Nanobody mutations at the C-terminal end of a BrnT family toxin

An isoleucine ends the chain of this target, a BrnT family toxin from a Candidatus Aminicenantes bacterium. It follows a helix that carries both hydrophobic and charged side chains, and the starting nanobody was modelled against this region. Every structure and binding outcome described here was predicted by computation, and none was measured.

Target sequence: MKKVRFEWNKRKDLANFRNHGVAFDEAKTVFYDENAIEFYDEDHSLKEVRFLMIGLSSKLRILLVSYTVMEGKDEDIIRIISCRKATKNEQKIYFERLI

Starting nanobody: QVQLVESGGGLVQAGGSLRLSCAASGYTFDNARVGWFRQAPGKEREGVAAMKVREGIPLYADSVKGRFTISRDKGKNTVYLQMDSLKPEDTATYYCAARLFYENGSTEKHWGQGTQVTVSS

The predicted pose of the binder on its target:
């Protein structure tokens, strides 16, 4: 059974909090939302595979999280690149999927 | 047969309050996800609030956080939307919707008929 762990750049975490009001510690809680929606980010996946996730955080708000996944033999590593509150359209998608 | 019936809509002045009710028949709310949606004329339907009924976990759209509260009365098989500090922008038809989960793994989605909420300035 593979383990999953999270990592991120501390400077990017601080900048993301300043710019978007979301800490990466909160963003990682979206990955525990069983109703989260994952998307492959084709436009940004030129040199590394990049994904987007829309989901509910521990602070009960809908976030968009940008991340990559590094697969290993014993574990997968999720690297959080950025996060923000979901837009109105993204919230609409999440609400419609939830019900 | 499962039916969802909304009530509690009406006309109210800005700053006022209303409480919407969604009463279910034909299914006891337990393992269900219940949501309130709204649609104003000429606009797309949008989610307002939702709840995982068993866990009691609420979700709110940003535009209503701090003003609306979703809740459940277990004894009355009813989900509520308390709407406070109402604004003209909240004017819409409000719909109750539910995703029902059954032990055999099947699910059903149901919508109510809607109730009109009009907020005057």
């Amino acid at each position: 059974m593979k383990k999953v762990r999270f990592e991120w750049n501390k400077r990017k975490d601080l900048a993301n909090f300043r710019n978007h009001g979301v800490a990466f510690d909160e963003a990682k809680t979206v990955f525990y939302d069983e109703n989260a929606i994952e998307f492959y980010d084709e436009d940004h996946s030129l040199k590394e595979v990049r994904f987007l996730m829309i989901g509910l955080s521990s602070k009960l708000r809908i976030l968009l999280v940008s991340y990559t996944v590094m697969e290993g033999k014993d574990e997968d590593i999720i690297r959080i690149i950025s996060c923000r509150k979901a837009t109105k359209n993204e919230q609409k998608i999440y609400f419609e999927r939830l019900i | 047969q499962v039916q969802l019936v909304e009530s509690g809509g009406g006309l109210v002045q800005a700053g006022g309050s209303l409480r919407l009710s969604c009463a279910a028949s034909g299914y006891t709310f337990d393992n269900a996800r219940v949501g309130w949606f709204r649609q104003a004329p000429g606009k797309e339907r949008e989610g307002v609030a939702a709840m995982k009924v068993r866990e009691g976990i609420p979700l709110y759209a940003d535009s209503v956080k701090g003003r609306f509260t979703i809740s459940r009365d277990k004894g009355k098989n009813t989900v509520y939307l308390q709407m406070d500090s109402l604004k003209p922008e909240d004017t819409a038809t409000y719909y109750c919707a539910a995703r029902l989960f059954y032990e055999n793994g099947s699910t059903e989605k149901h919508w109510g008929q809607g109730t009109q909420v009009t907020v005057s300035s």

Residues are numbered sequentially along each chain, without an antibody numbering scheme. In the starting model, binder F37, A50 and L59 gathered around target F95, while binder F37, R99 and K109 met the terminal I99. Binder E44, E46 and K52 formed salt bridges with target K92, K88 and E34, respectively.

The first variant combined I to L at position 57, in CDR2, with A to L at position 97, in CDR3. Predicted binding was sharply reduced. Binder I57 had only grazed target L56 and L60, and binder A97 had grazed target I99. The model could not place the variant reliably, and either mutation could have been responsible.

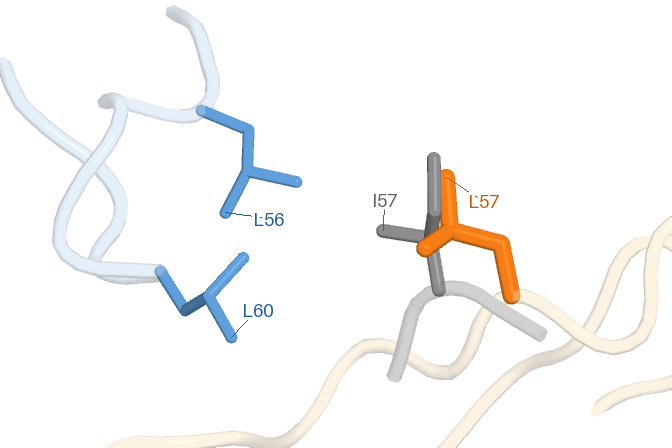
I to L at position 57 near target L56 and L60, with the old side chain in gray, the new one in orange and target residues in blue. Here and below, any dashes link polar atoms that lie close in one sampled model; the description keeps to bonds found in a majority of the models.

G to Q at position 35, in CDR1, was strongly disfavored by the calculation. The glycine had lain just within reach of target I99, and no dependable complex emerged with glutamine. A long polar side chain may have found no room beside that hydrophobic residue.

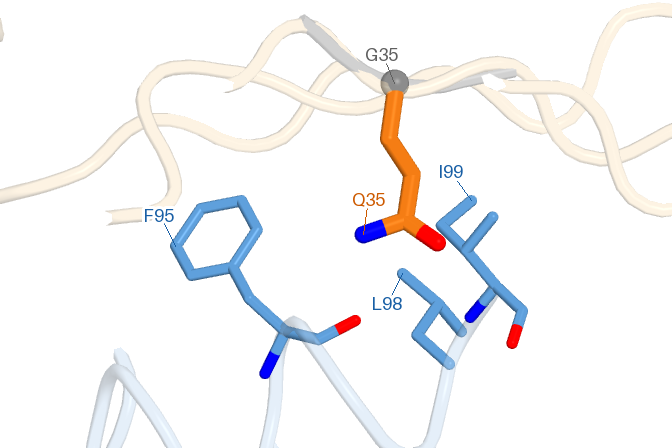
G to Q at position 35, laid onto the earlier design's pose, with target F95, L98 and I99.

With L to F at position 59, in CDR2, the nanobody was less likely to bind, by the model. The leucine had nestled among target L56, I62, Y94 and F95. Phenylalanine left the binding position uncertain, perhaps because its rigid ring fitted this hydrophobic patch poorly.

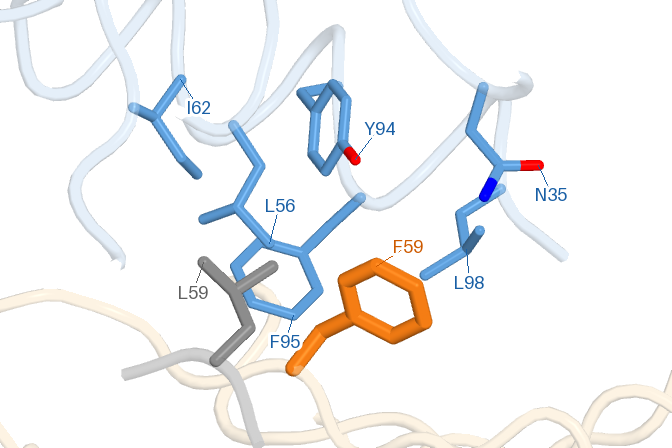
L to F at position 59, with target N35, L56, I62, Y94, F95 and L98.

Pairing R to Q at position 33, in CDR1, with A to F at position 97 was predicted to destabilize the complex. Binder R33 had rested against target L98 and hydrogen-bonded to its backbone and to target N35. Shortening it or crowding target I99 with a ring might have mattered, but no reliable structure distinguished these possibilities.

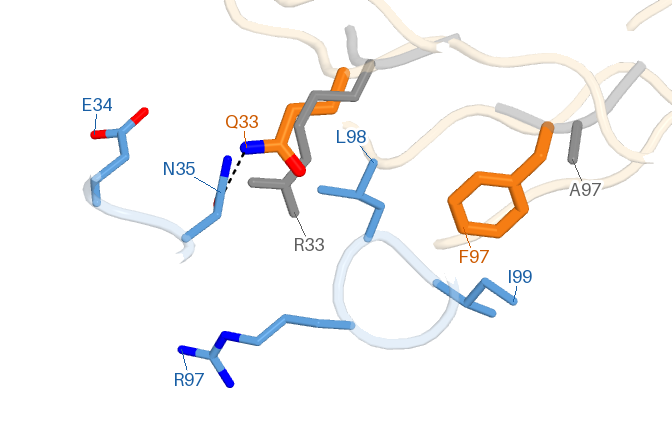
R to Q at position 33 and A to F at position 97, with target E34, N35, R97, L98 and I99.

After K to Y at position 109, in CDR3, the modelled interaction became much weaker. The lysine had lain against target I99, and the variant had no well-defined placement. A flexible, positive side chain may suit the end of the target chain, with its free carboxylate, better than a ring does.

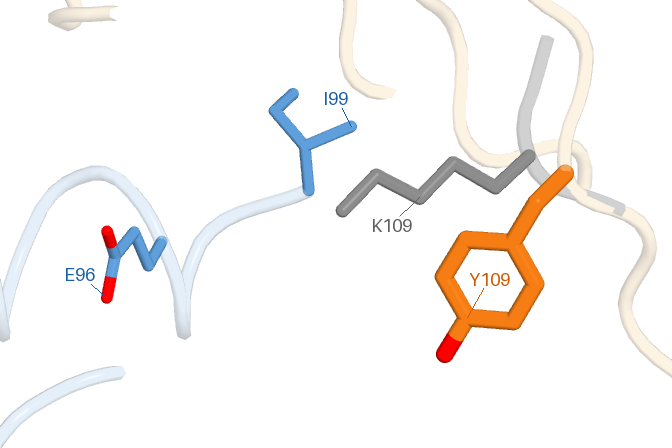
K to Y at position 109, with target E96 and I99.

The next variant carried A to S at position 97 and R to L at position 99, both in CDR3, and predicted binding fell steeply. Binder R99 had leaned on target I99 and hydrogen-bonded to its backbone. Leucine's side chain cannot make that bond, and serine added polarity near the same target residue. The resulting model was too uncertain to separate their effects.

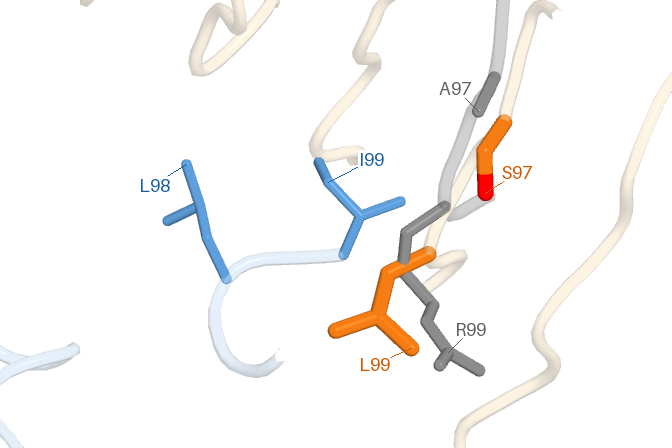
R to L at position 99 and A to S at position 97, with target L98 and I99.

E to R at position 55, in CDR2, was disfavored by the calculation. The glutamate had no consistent partner on the target, and the arginine variant could not be positioned with confidence. The contacts did not explain the decline.

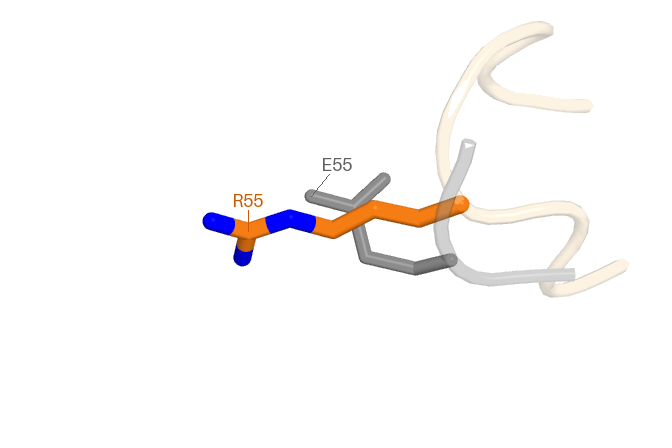
E to R at position 55, with no target residue close enough to be drawn.

R to H at position 33 together with A to W at position 97 weakened the modelled interaction, and again no trustworthy structure resulted. Histidine lacks the reach with which binder R33 had bonded to target N35 and L98, while tryptophan put great bulk near target I99. Neither could be blamed alone.

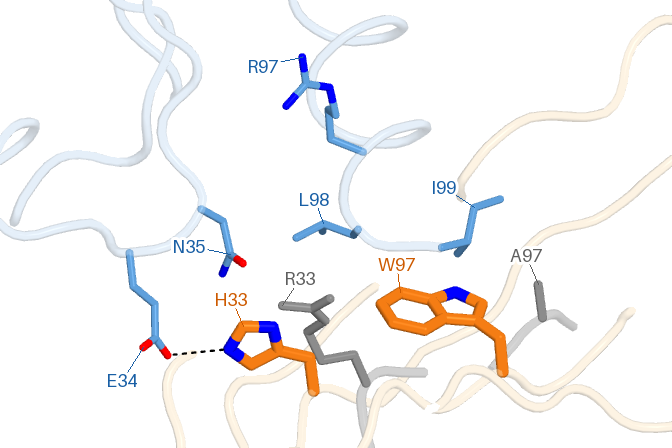
R to H at position 33 and A to W at position 97, with target E34, N35, R97, L98 and I99.

For I to Q at position 57, predicted binding was essentially unchanged. The isoleucine had brushed target L56 and L60, and the glutamine brushed only L60, suggesting a peripheral position. The starting design remained the running best.

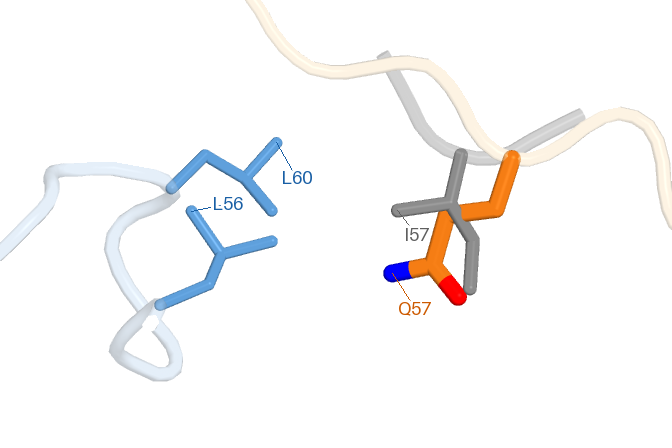
I to Q at position 57, with target L56 and L60.

Combining G to D at position 35 with P to Q at position 58, in CDR2, made the nanobody far less likely to bind, by the model. Binder G35 had been near target I99, and binder P58 had rested on target L60. Both mutations brought polar groups toward hydrophobic surfaces, a possible reason why no convincing complex formed.

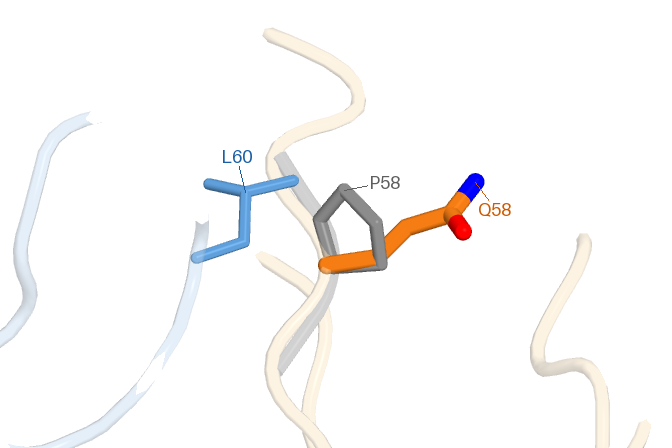
P to Q at position 58, laid onto the earlier design's pose, with target L60.

R to I at position 33 was predicted to stabilize the complex greatly. Isoleucine gave up the arginine's hydrogen bonds but stayed against target L98, and binder A97 now settled onto target I99. The salt bridge from binder E46 to target K88 disappeared, as did a hydrogen bond from binder K65 to the backbone of target L60. Closer hydrophobic packing apparently outweighed these losses, and the variant became the running best.

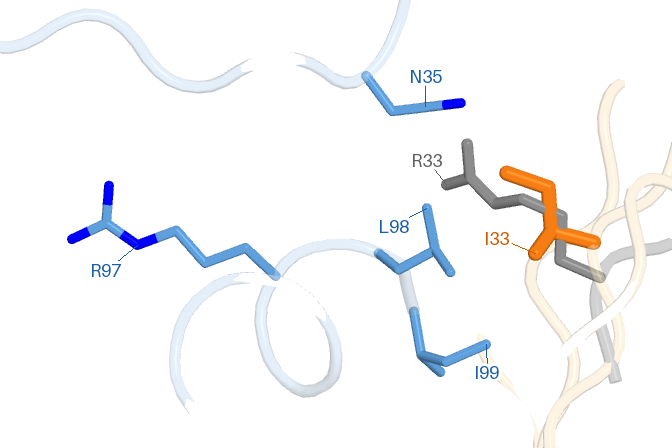
R to I at position 33, with target N35, R97, L98 and I99.

On that background, V to E at position 34, in CDR1, with L to M at position 59 was heavily disfavored by the calculation. Neither residue at position 34 touched the target consistently, and methionine kept target I62 and F95 but lost Y94. The nanobody shifted, parting binder F37 from target F95 and binder E44 from target K92. New contacts, including a salt bridge from binder R99 to target D33, evidently did not compensate. Position 34 usually faces a nanobody's core, where a charge would be disruptive, but its effect was not isolated.

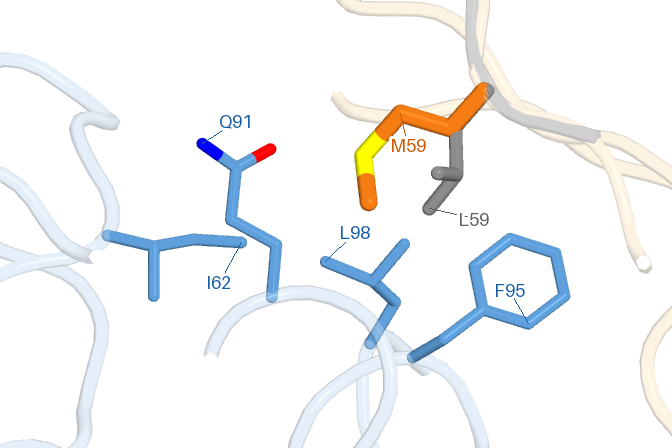
L to M at position 59, with the old binder laid onto the new pose, beside target I62, Q91, F95 and L98.

Predicted binding improved with P to L at position 58. Leucine touched target L60 less than proline had, but binder K52 gained hydrogen bonds to target N35 and Y94, and binder L59 regained contact with target L56. Removing proline's backbone constraint may have let CDR2 settle better. This variant, carrying I33 and L58, became the running best.

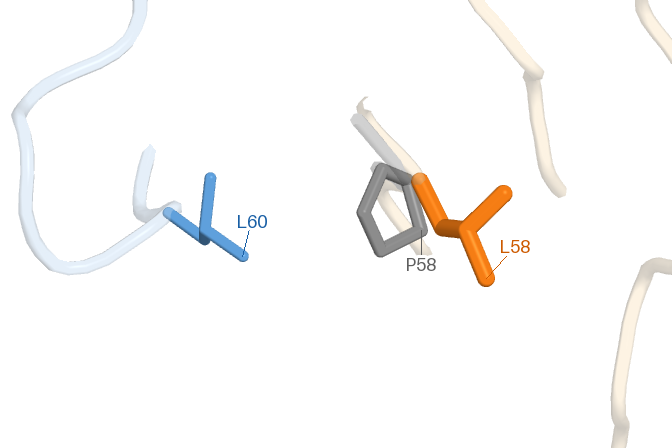
P to L at position 58, with target L60.

A to I at position 97 was predicted to destabilize the complex severely. Isoleucine still met target I99, as alanine had, but binder W111 lost that contact. Binder A50 also left target F95, and binder K52 lost its bond to target Y94. The extra bulk probably wedged the surfaces apart.

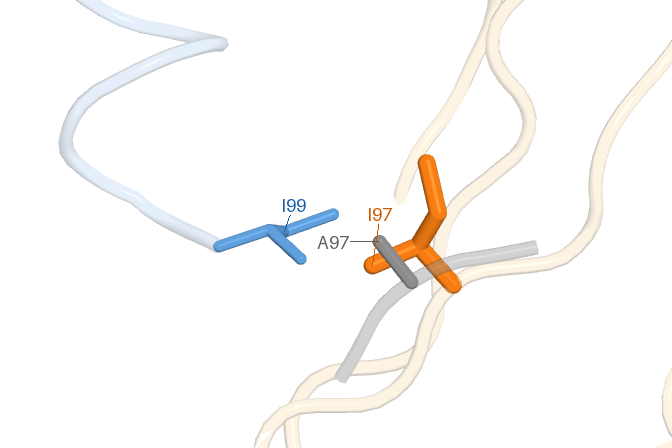
A to I at position 97, with target I99.

With E to K at position 55 and L to I at position 59, the modelled interaction grew stronger. In the running best, binder E55 had sat near the like-charged target E34, and lysine replaced this with a salt bridge. Isoleucine kept target L56, I62, Y94 and F95 but released L98. Binder D62 gained a salt bridge to target K85, and binder E46 replaced E44 in packing against target K92. The charge reversal looked helpful, but it was not tested alone here, and arginine at position 55 had been disfavored in the starting design. Both mutations entered the running best.

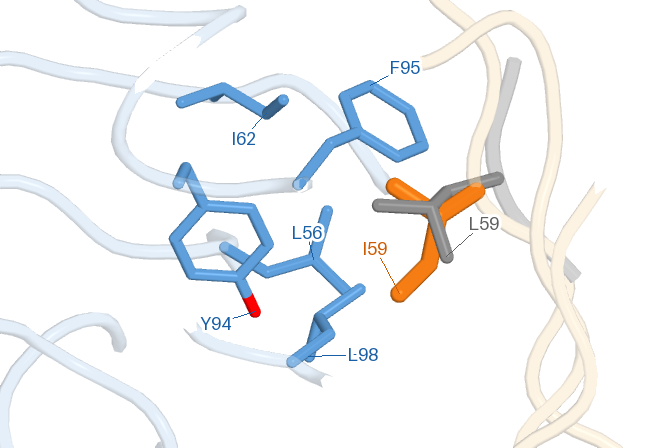
L to I at position 59, with target L56, I62, Y94, F95 and L98.

I to L at position 33 reduced predicted binding. Leucine still lay against target L98, but binder A97 and W111 both lost target I99. Side-chain shape, beyond hydrophobicity, seemed to govern how the nanobody sat.

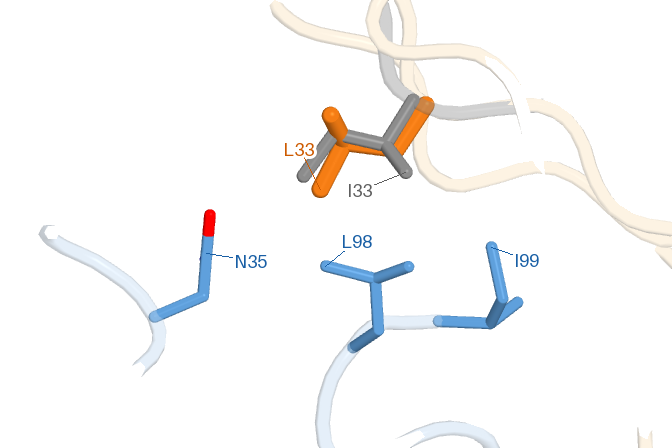
I to L at position 33, with target N35, L98 and I99.

The best design overall carried I33, K55, L58 and I59. It had a confidently modelled interface and was predicted to bind far better than the start.

Final nanobody: QVQLVESGGGLVQAGGSLRLSCAASGYTFDNAIVGWFRQAPGKEREGVAAMKVRKGILIYADSVKGRFTISRDKGKNTVYLQMDSLKPEDTATYYCAARLFYENGSTEKHWGQGTQVTVSS

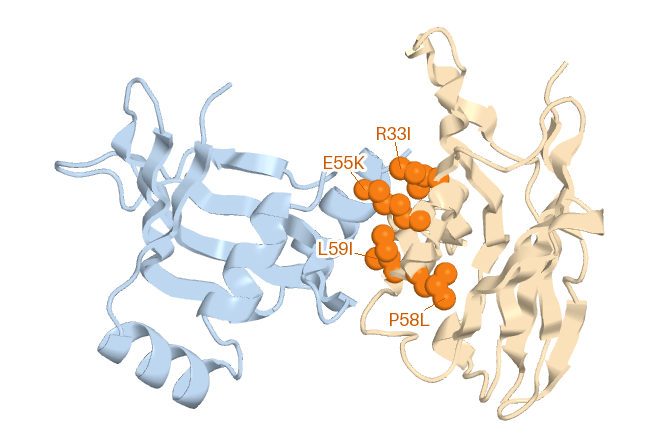
The final complex, with the target in pale blue, the binder in pale orange and side chains that differ from the start as orange spheres.

For this target, the predictions favored close hydrophobic packing around F95, L98 and I99. The preferred binder had isoleucine at position 33 against target L98 and an aliphatic residue, isoleucine in the best design, at position 59 against target L56, I62, Y94 and F95. Binder F37 and A50 also covered target F95. Small G35 and A97 left room for target I99, which binder W111 touched and binder R99 and K109 held through packing and backbone hydrogen bonds. Leucine was preferred to proline at position 58.

Around this core, the favored design matched charges. Binder K52 and K55 faced target D33 and E34, binder R45 faced target E96, and binder E44, E46 and D62 faced target K92, K88 and K85. The predictions argued against larger side chains at binder positions 35 and 97, rings at positions 59 and 109, and even the modest exchange of isoleucine for leucine at position 33.